An arginine on one strand of the target, a glyoxalase/bleomycin resistance protein/dioxygenase from Actinomycetota, sits where the N-terminal loop, helix 1 and helix 3 of an 89-residue minibinder converge. All structures and binding outcomes here are computed predictions, with no affinity measurements behind them.

Target sequence: MPRFHHANLGMPPGLDEREGAFLVGVLGYRKLVPPAELVGRAQWYEADDGSQIHLSVDPDHRPAARAHTAIEVDDGVEGRLDTAGVPYRSANAGDLVVIFCDDPAGNHWELRRPLSR

Starting binder: NSNSKEDVEKWNKLIKRLEELIKKGDASEKSLKKIFKQIEKLSTDNVRFFLMAAEVHLEANIFKGGSKAISKFLEKIIKRAEKILKERQ

Modelled complex:
Amino acid sequence: MPRFHHANLGMPPGLDEREGAFLVGVLGYRKLVPPAELVGRAQWYEADDGSQIHLSVDPDHRPAARAHTAIEVDDGVEGRLDTAGVPYRSANAGDLVVIFCDDPAGNHWELRRPLSR
Amino acid sequence: NSNSKEDVEKWNKLIKRLEELIKKGDASEKSLKKIFKQIEKLSTDNVRFFLMAAEVHLEANIFKGGSKAISKFLEKIIKRAEKILKERQ
């Protein structure tokens, strides 16, 4: 039975703090300490279920044309996006609110939560 | 810009219209043409977000065993959004 371990995303150099503020402050990840060999070249983040996001420093990083990451989030996410000044758009699809935004590196995100009663 | 009050209002009108058409089962060419005109008025970022929203709706419609006409309607919307993104590159 496969189980999700991590996704690796790119970021240009110099975005460490901004990406951290997005992943931790908006999405709710916890920052990990990467192996010593990767300090300065990678940042690692973990969700409550143990799945991870890894950021690789890549001076040639460009946003993907279509690739994105989808995660389940809590009801507070729009408020945190608003506070962080991150542009987003939302749609109601069946019993879900689906929220689209980009992180500071331009990676595309789909955030999914139940439609509030 | 994609975060202007006008751009947000265009998004809100368009996504609400799409959701209403899906709920009614309206896959008419008249409705499709209106959606096409509205997509063209969006910023490039909002066209990409709308493309993603249309994909989510298509998946939801298929998963629930919904109308094939609505699925084809959404596929046409996705193709139009893809074309707009390509043209703006």

That arginine is target R89, initially surrounded by binder S2, W11, N46 and F49. Binder helix 1 follows the same strand to target N92, while helix 3 crosses target V98 and F100 and reaches the charged D102 and R66. Each candidate adds mutations to the reference, the best binder so far, and is compared with it.

## Candidate 1: N46D+K64N

In helix 3, binder N46 rests against target R89 and hydrogen-bonds to it, while binder K64 has no lasting contact. The pair is predicted to boost binding and becomes the reference.

D46 stays against R89 and now forms a salt bridge, and binder N1 gains contact with target P87. Since N64 remains off the interface, charge pairing is the likelier explanation, though neither mutation is tested alone.

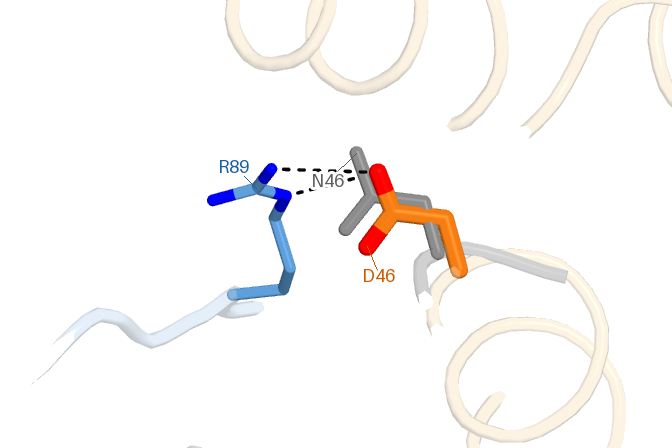
N46D beside target R89, with the old side chain gray, the new one orange and the target blue. These views use one predicted model apiece and draw its polar contacts as dashes; some don't hold up in repeat predictions, and the text doesn't count them.

## Candidate 2: V8Q+W11E

In helix 1, binder V8 only grazes target R89, whereas W11 lies against it and hydrogen-bonds to the backbone of target S90. This candidate is predicted to bind far worse and is dropped.

Both new residues touch R89, and E11 forms a salt bridge with it. However, the S90 bond disappears, and the binder's N-terminal loop releases target P87 and R89. An added charge pair apparently cannot replace a broad ring and the nearby loop contacts.

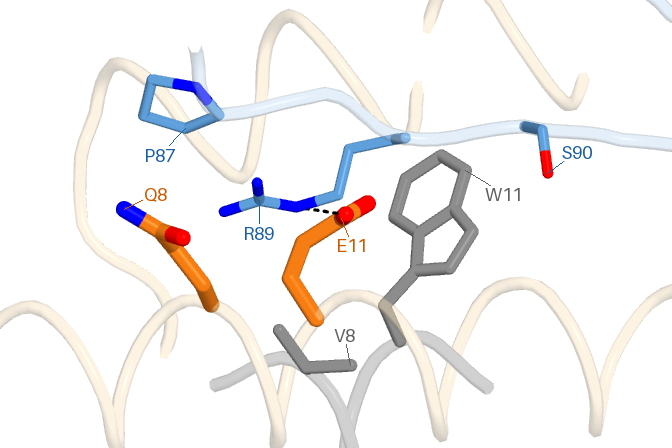
V8Q+W11E with target P87, R89 and S90.

## Candidate 3: S2T+W11F

Binder S2 makes a backbone hydrogen bond to target R89, and W11 engages target R89 and S90. Predicted binding is essentially unchanged, so the reference stays.

T2 keeps the backbone bond. F11 still covers R89 but has no donor for S90, which suggests that the ring matters more than that hydrogen bond.

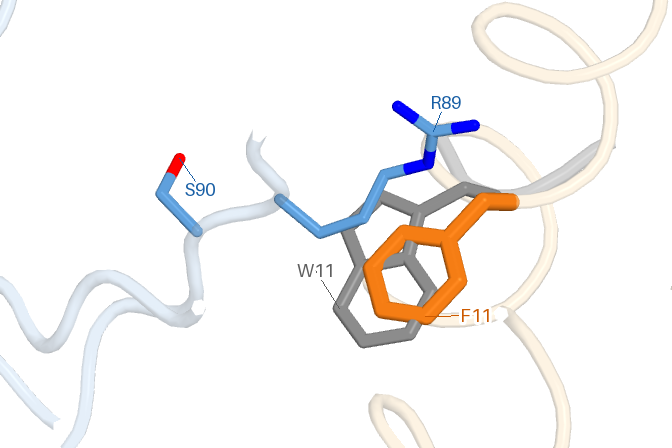
W11F next to target R89 and S90.

## Candidate 4: M52G+A60V

In helix 3, binder M52 leans on target H68 and F100, while A60 makes no stable contact. The candidate is predicted to bind better, and both mutations are carried forward.

G52 hardly reaches F100, but V60 meets target A93, and binder E59 gains a salt bridge to target R112. Valine adds nonpolar surface, and removing methionine may let the helix settle differently, despite glycine's usual cost to helix stability. The two contributions cannot be separated.

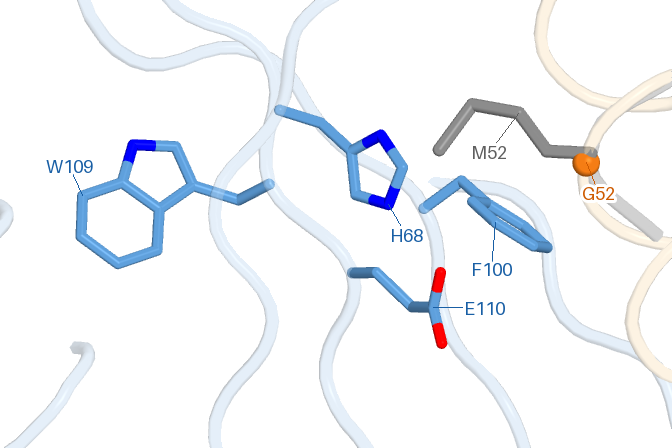
M52G among target H68, F100, W109 and E110.

## Candidate 5: W11Y+F49W

Binder W11 contacts target R89 and S90, and F49 nestles among target R89, F100, C101 and D102. The pair is predicted to bind about as well as the reference and is not kept.

Y11 retains the R89 contact and the S90 backbone bond. W49 trades D102 for target P87, while binder R48 loses its hydrogen bond to target H108 and binder A53 leaves F100. The larger ring seems to fit at some cost to its neighbours.

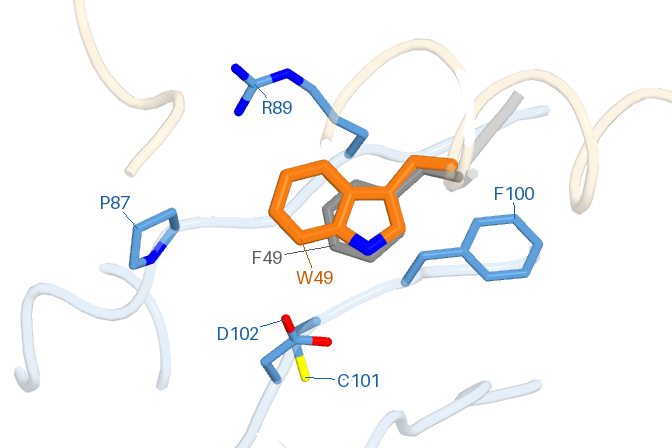
F49W with target P87, R89, F100, C101 and D102.

## Candidate 6: R48Y+H57S

Binder R48 forms a salt bridge with target D102 and a hydrogen bond with target H108. Further along helix 3, H57 rests on target A93. These mutations are predicted to diminish binding sharply and are discarded.

Y48 touches H108 and bonds to the backbone of target R66, but offers D102 no positive charge. S57 scarcely reaches A93, and binder F49 loses contact with D102. Both the missing salt bridge and the thinner packing plausibly contribute.

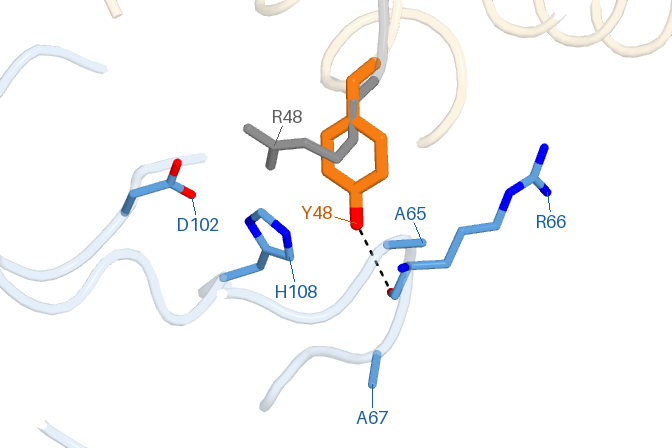
R48Y near target R66, D102 and H108.

## Candidate 7: W11Y+S43N

Binder W11 lies against target R89 and S90, while S43 sits in a loop without a regular target partner. Predicted binding holds level, and the reference is retained.

Y11 again covers R89 and bonds to the S90 backbone, and N43 stays out of the interface. This is the clearest sign that tyrosine can stand in for tryptophan here.

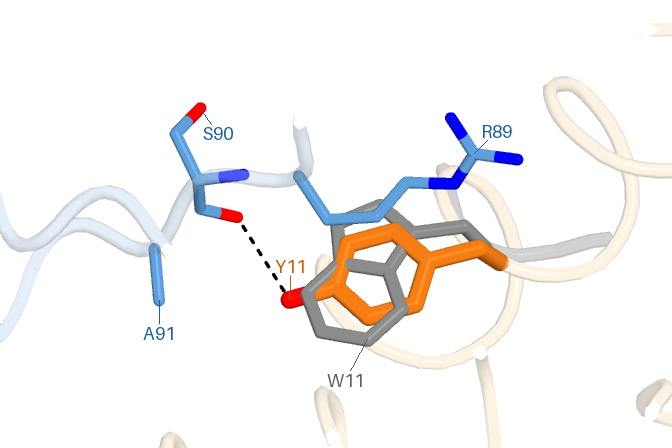
W11Y alongside target R89, S90 and A91.

## Candidate 8: E19Q+F49L

Binder E19, in helix 1, touches target N92 and hydrogen-bonds to its backbone. Binder F49 spans target R89 and F100 through D102. The candidate is predicted to bind worse and is set aside.

Q19 only brushes N92. L49 keeps R89 and F100 but loses C101 and D102, and binder R48 loses its salt bridge to D102. A ring at position 49 may help hold this patch together, although E19Q could share the blame.

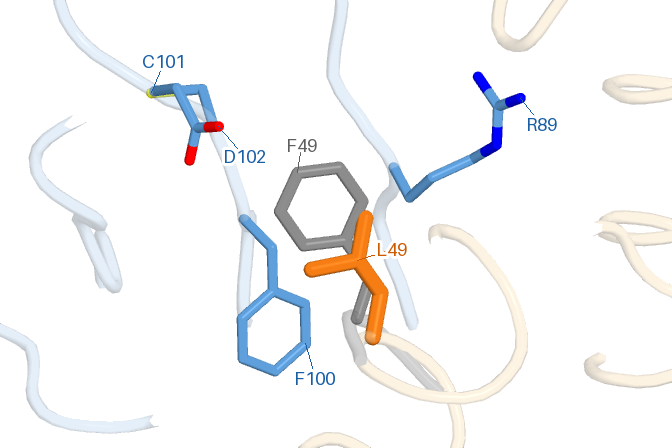
F49L facing target R89, F100, C101 and D102.

## Candidate 9: H57Q+N64K

Binder H57 contacts target A93, and N64 has no consistent partner. The mutations are predicted to leave binding much the same and are not adopted.

Q57 preserves the A93 contact and adds a bond to the backbone of target N92, while the restored K64 merely skims target D95. Position 57 apparently needs no ring, and the tolerance of K64 fits D46 being the useful part of candidate 1.

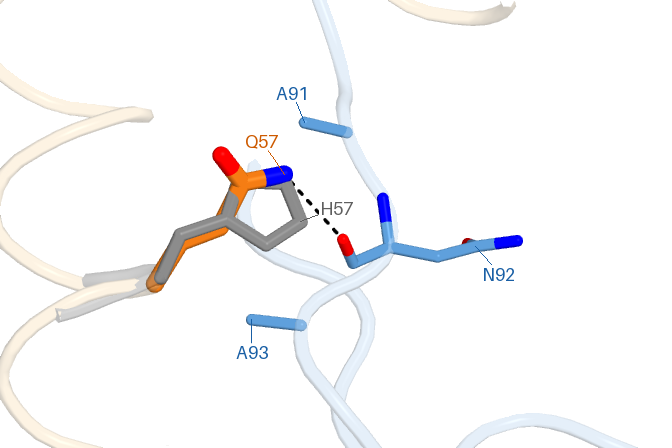
H57Q beside target A91, N92 and A93.

## Candidate 10: W11Y+D46Y

Binder W11 and D46 both lie against target R89, with D46 supplying a salt bridge. This pair is predicted to bind far worse and is rejected.

The binder cannot be placed reliably, so its new contacts are unknown. Because W11Y is tolerated in candidates 5 and 7, suspicion falls on D46Y, which removes the negative charge and puts a bulky ring beside R89.

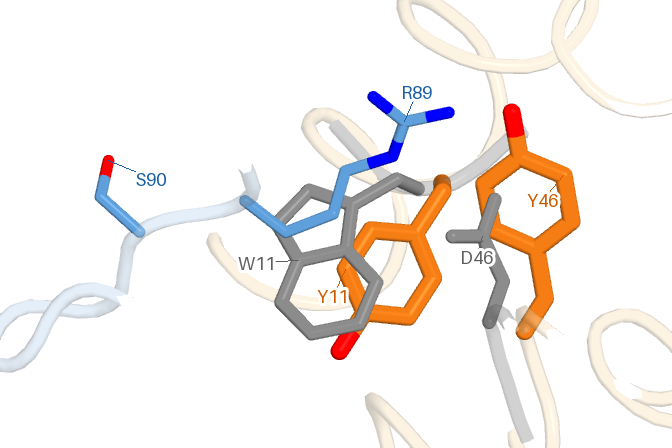
W11Y+D46Y laid onto the reference pose, with target R89 and S90.

## Candidate 11: I15L+E59R

Binder I15 sits against target A91, and E59 pairs with target R112. The mutations are predicted to diminish binding, so the reference stands.

L15 still meets A91, but binder W11 and E19 lose their hydrogen bonds to the target backbone. R59 finds a salt bridge with target E110 while bringing positive charge close to R112. Repulsion there, a shift of helix 1, or both could explain the decline.

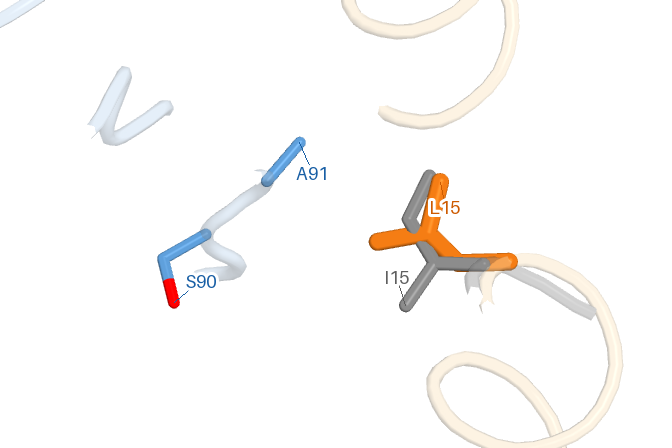
I15L with target S90 and A91.

## Candidate 12: A53F+E59A

Binder A53 tucks against target F100, and E59 forms the salt bridge to target R112. The candidate is predicted to bind much worse and goes no further.

F53 reaches target A91 and N92 as well as F100, but binder E19 no longer rests against N92, and A59 loses touch with the target. The ring may crowd a space suited to alanine. As in candidate 11, a decline accompanies loss of the R112 bridge, though neither case isolates it.

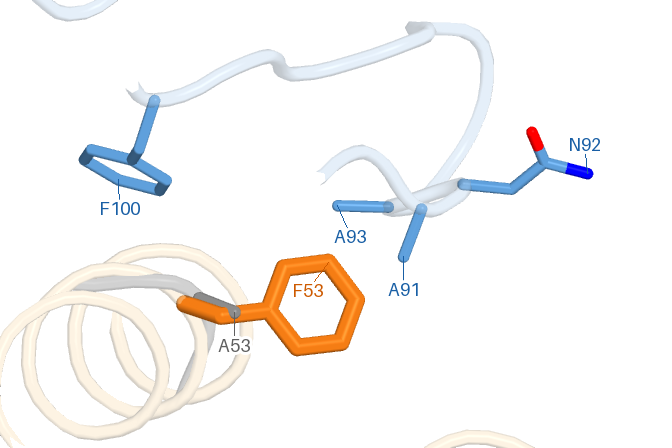
A53F among target A91, N92, A93 and F100.

## Candidate 13: E19Q+Q38R

Binder E19 contacts target N92 and bonds to its backbone, while Q38, in helix 2, lies off the interface. The pair is predicted to diminish binding greatly and is dropped.

Q19 keeps the hydrogen bond without the packing, and R38 finds no target partner. Binder W11 loses its bond to target S90, and binder D46 fits less closely against target R89. These modest shifts do not readily explain so large a drop, but both candidates carrying E19Q fare worse.

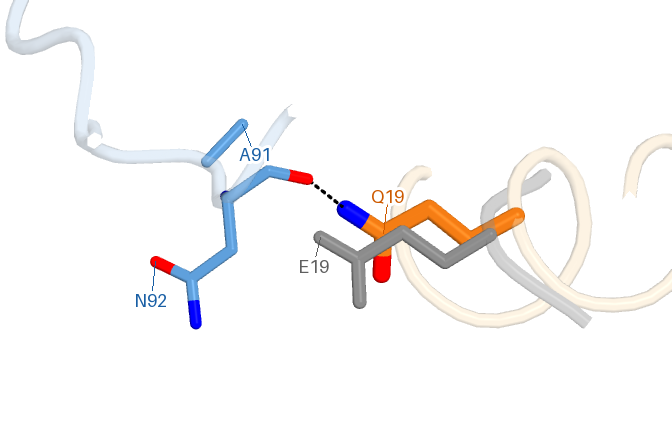
E19Q next to target A91 and N92.

## Candidate 14: N3L+V8W

Binder N3 touches target P87 and hydrogen-bonds to target R89, which binder V8 only just reaches. This candidate is predicted to bind worse and is not kept.

L3 and W8 both lie against R89, and L3 retains P87. However, the hydrogen bonds from binder positions 2 and 3 vanish, as does binder N1's contact with P87. The extra nonpolar bulk probably unsettles the loop.

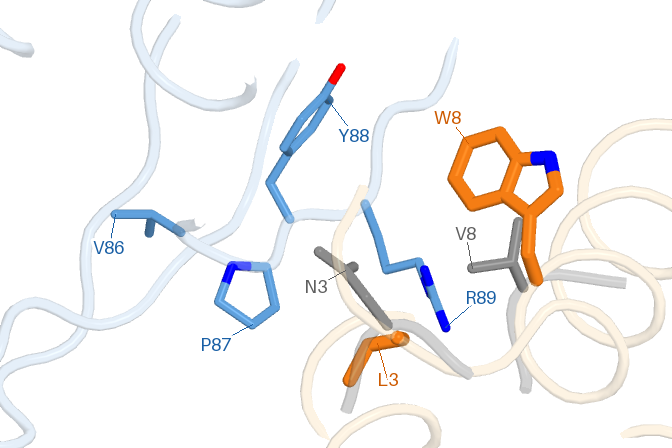
N3L+V8W with target V86, P87, Y88 and R89.

## Candidate 15: D7P+D46K

Binder D7 makes only glancing contact with target R89, whereas D46 forms a salt bridge with it. The candidate is predicted to bind far worse and is discarded.

No dependable bound arrangement emerges. Lysine would place positive charge beside R89, and proline could distort helix 1. Either might be responsible, although candidate 10 also points to sensitivity at position 46.

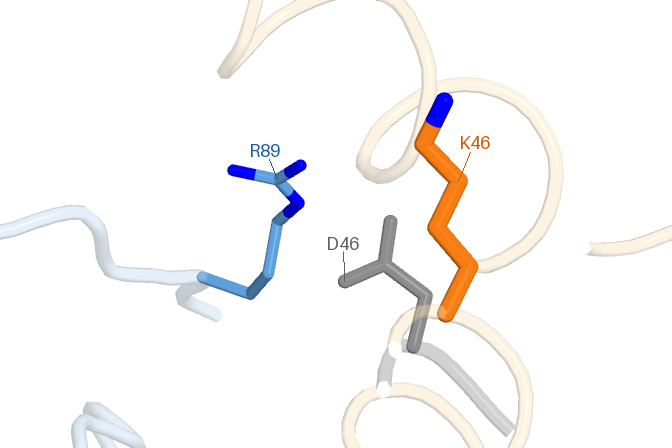
D46K laid onto the reference pose, beside target R89.

## Candidate 16: R48L+E55F

Binder R48 engages target D102 and H108, and E55 forms a salt bridge with target R66. The mutations are predicted to diminish binding, leaving the reference in place.

L48 lies against R66 and H108, while F55 hardly meets R66. Both salt bridges are gone, and new packing between binder E82 and R66 apparently does not compensate. This charged patch seems to prefer oppositely charged partners.

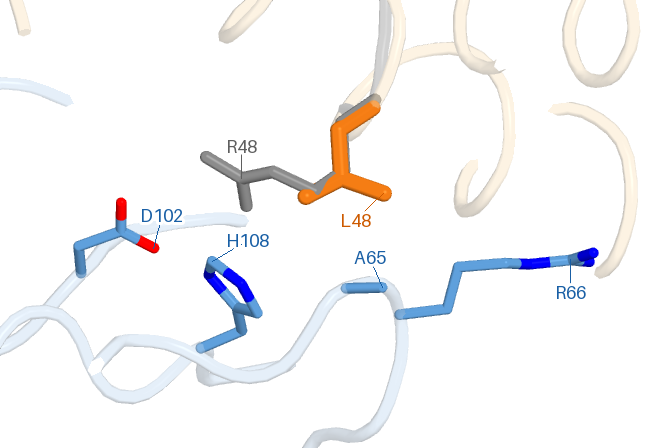
R48L with target A65, R66, D102 and H108.

## The final design and what the target wants

The best design is candidate 4, which carries N46D+M52G+A60V+K64N. It is predicted to bind far better than the start, and its interface is modelled with confidence.

Final binder: NSNSKEDVEKWNKLIKRLEELIKKGDASEKSLKKIFKQIEKLSTDDVRFFLGAAEVHLEVNIFNGGSKAISKFLEKIIKRAEKILKERQ

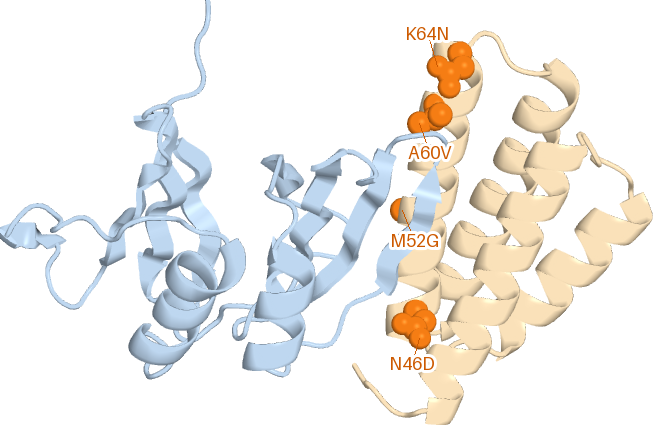
The final complex, with the target pale blue, the binder pale orange and side chains that differ from the start as orange spheres.

Around target R89, the predictions favor a small acidic residue at binder position 46, an aromatic ring at 11 (W, Y or F), and a polar N-terminal loop that keeps its hydrogen bonds. Over target F100, they favor an aromatic residue at 49 with small neighbours at 52 and 53. Along target A91 to A93, the preferred binder set is I15, E19, H or Q at 57, and V60. The charged flanks are best matched by binder R48 against target D102, binder E55 against target R66, and binder E59 against target R112.

Because the mutations come in pairs, these assignments remain inferences. The predictions argue against a bulky or positive residue at binder position 46, losing the ring at 11 or 49, a large ring at 53, glutamine at 19, and trading salt bridges or loop hydrogen bonds for nonpolar bulk.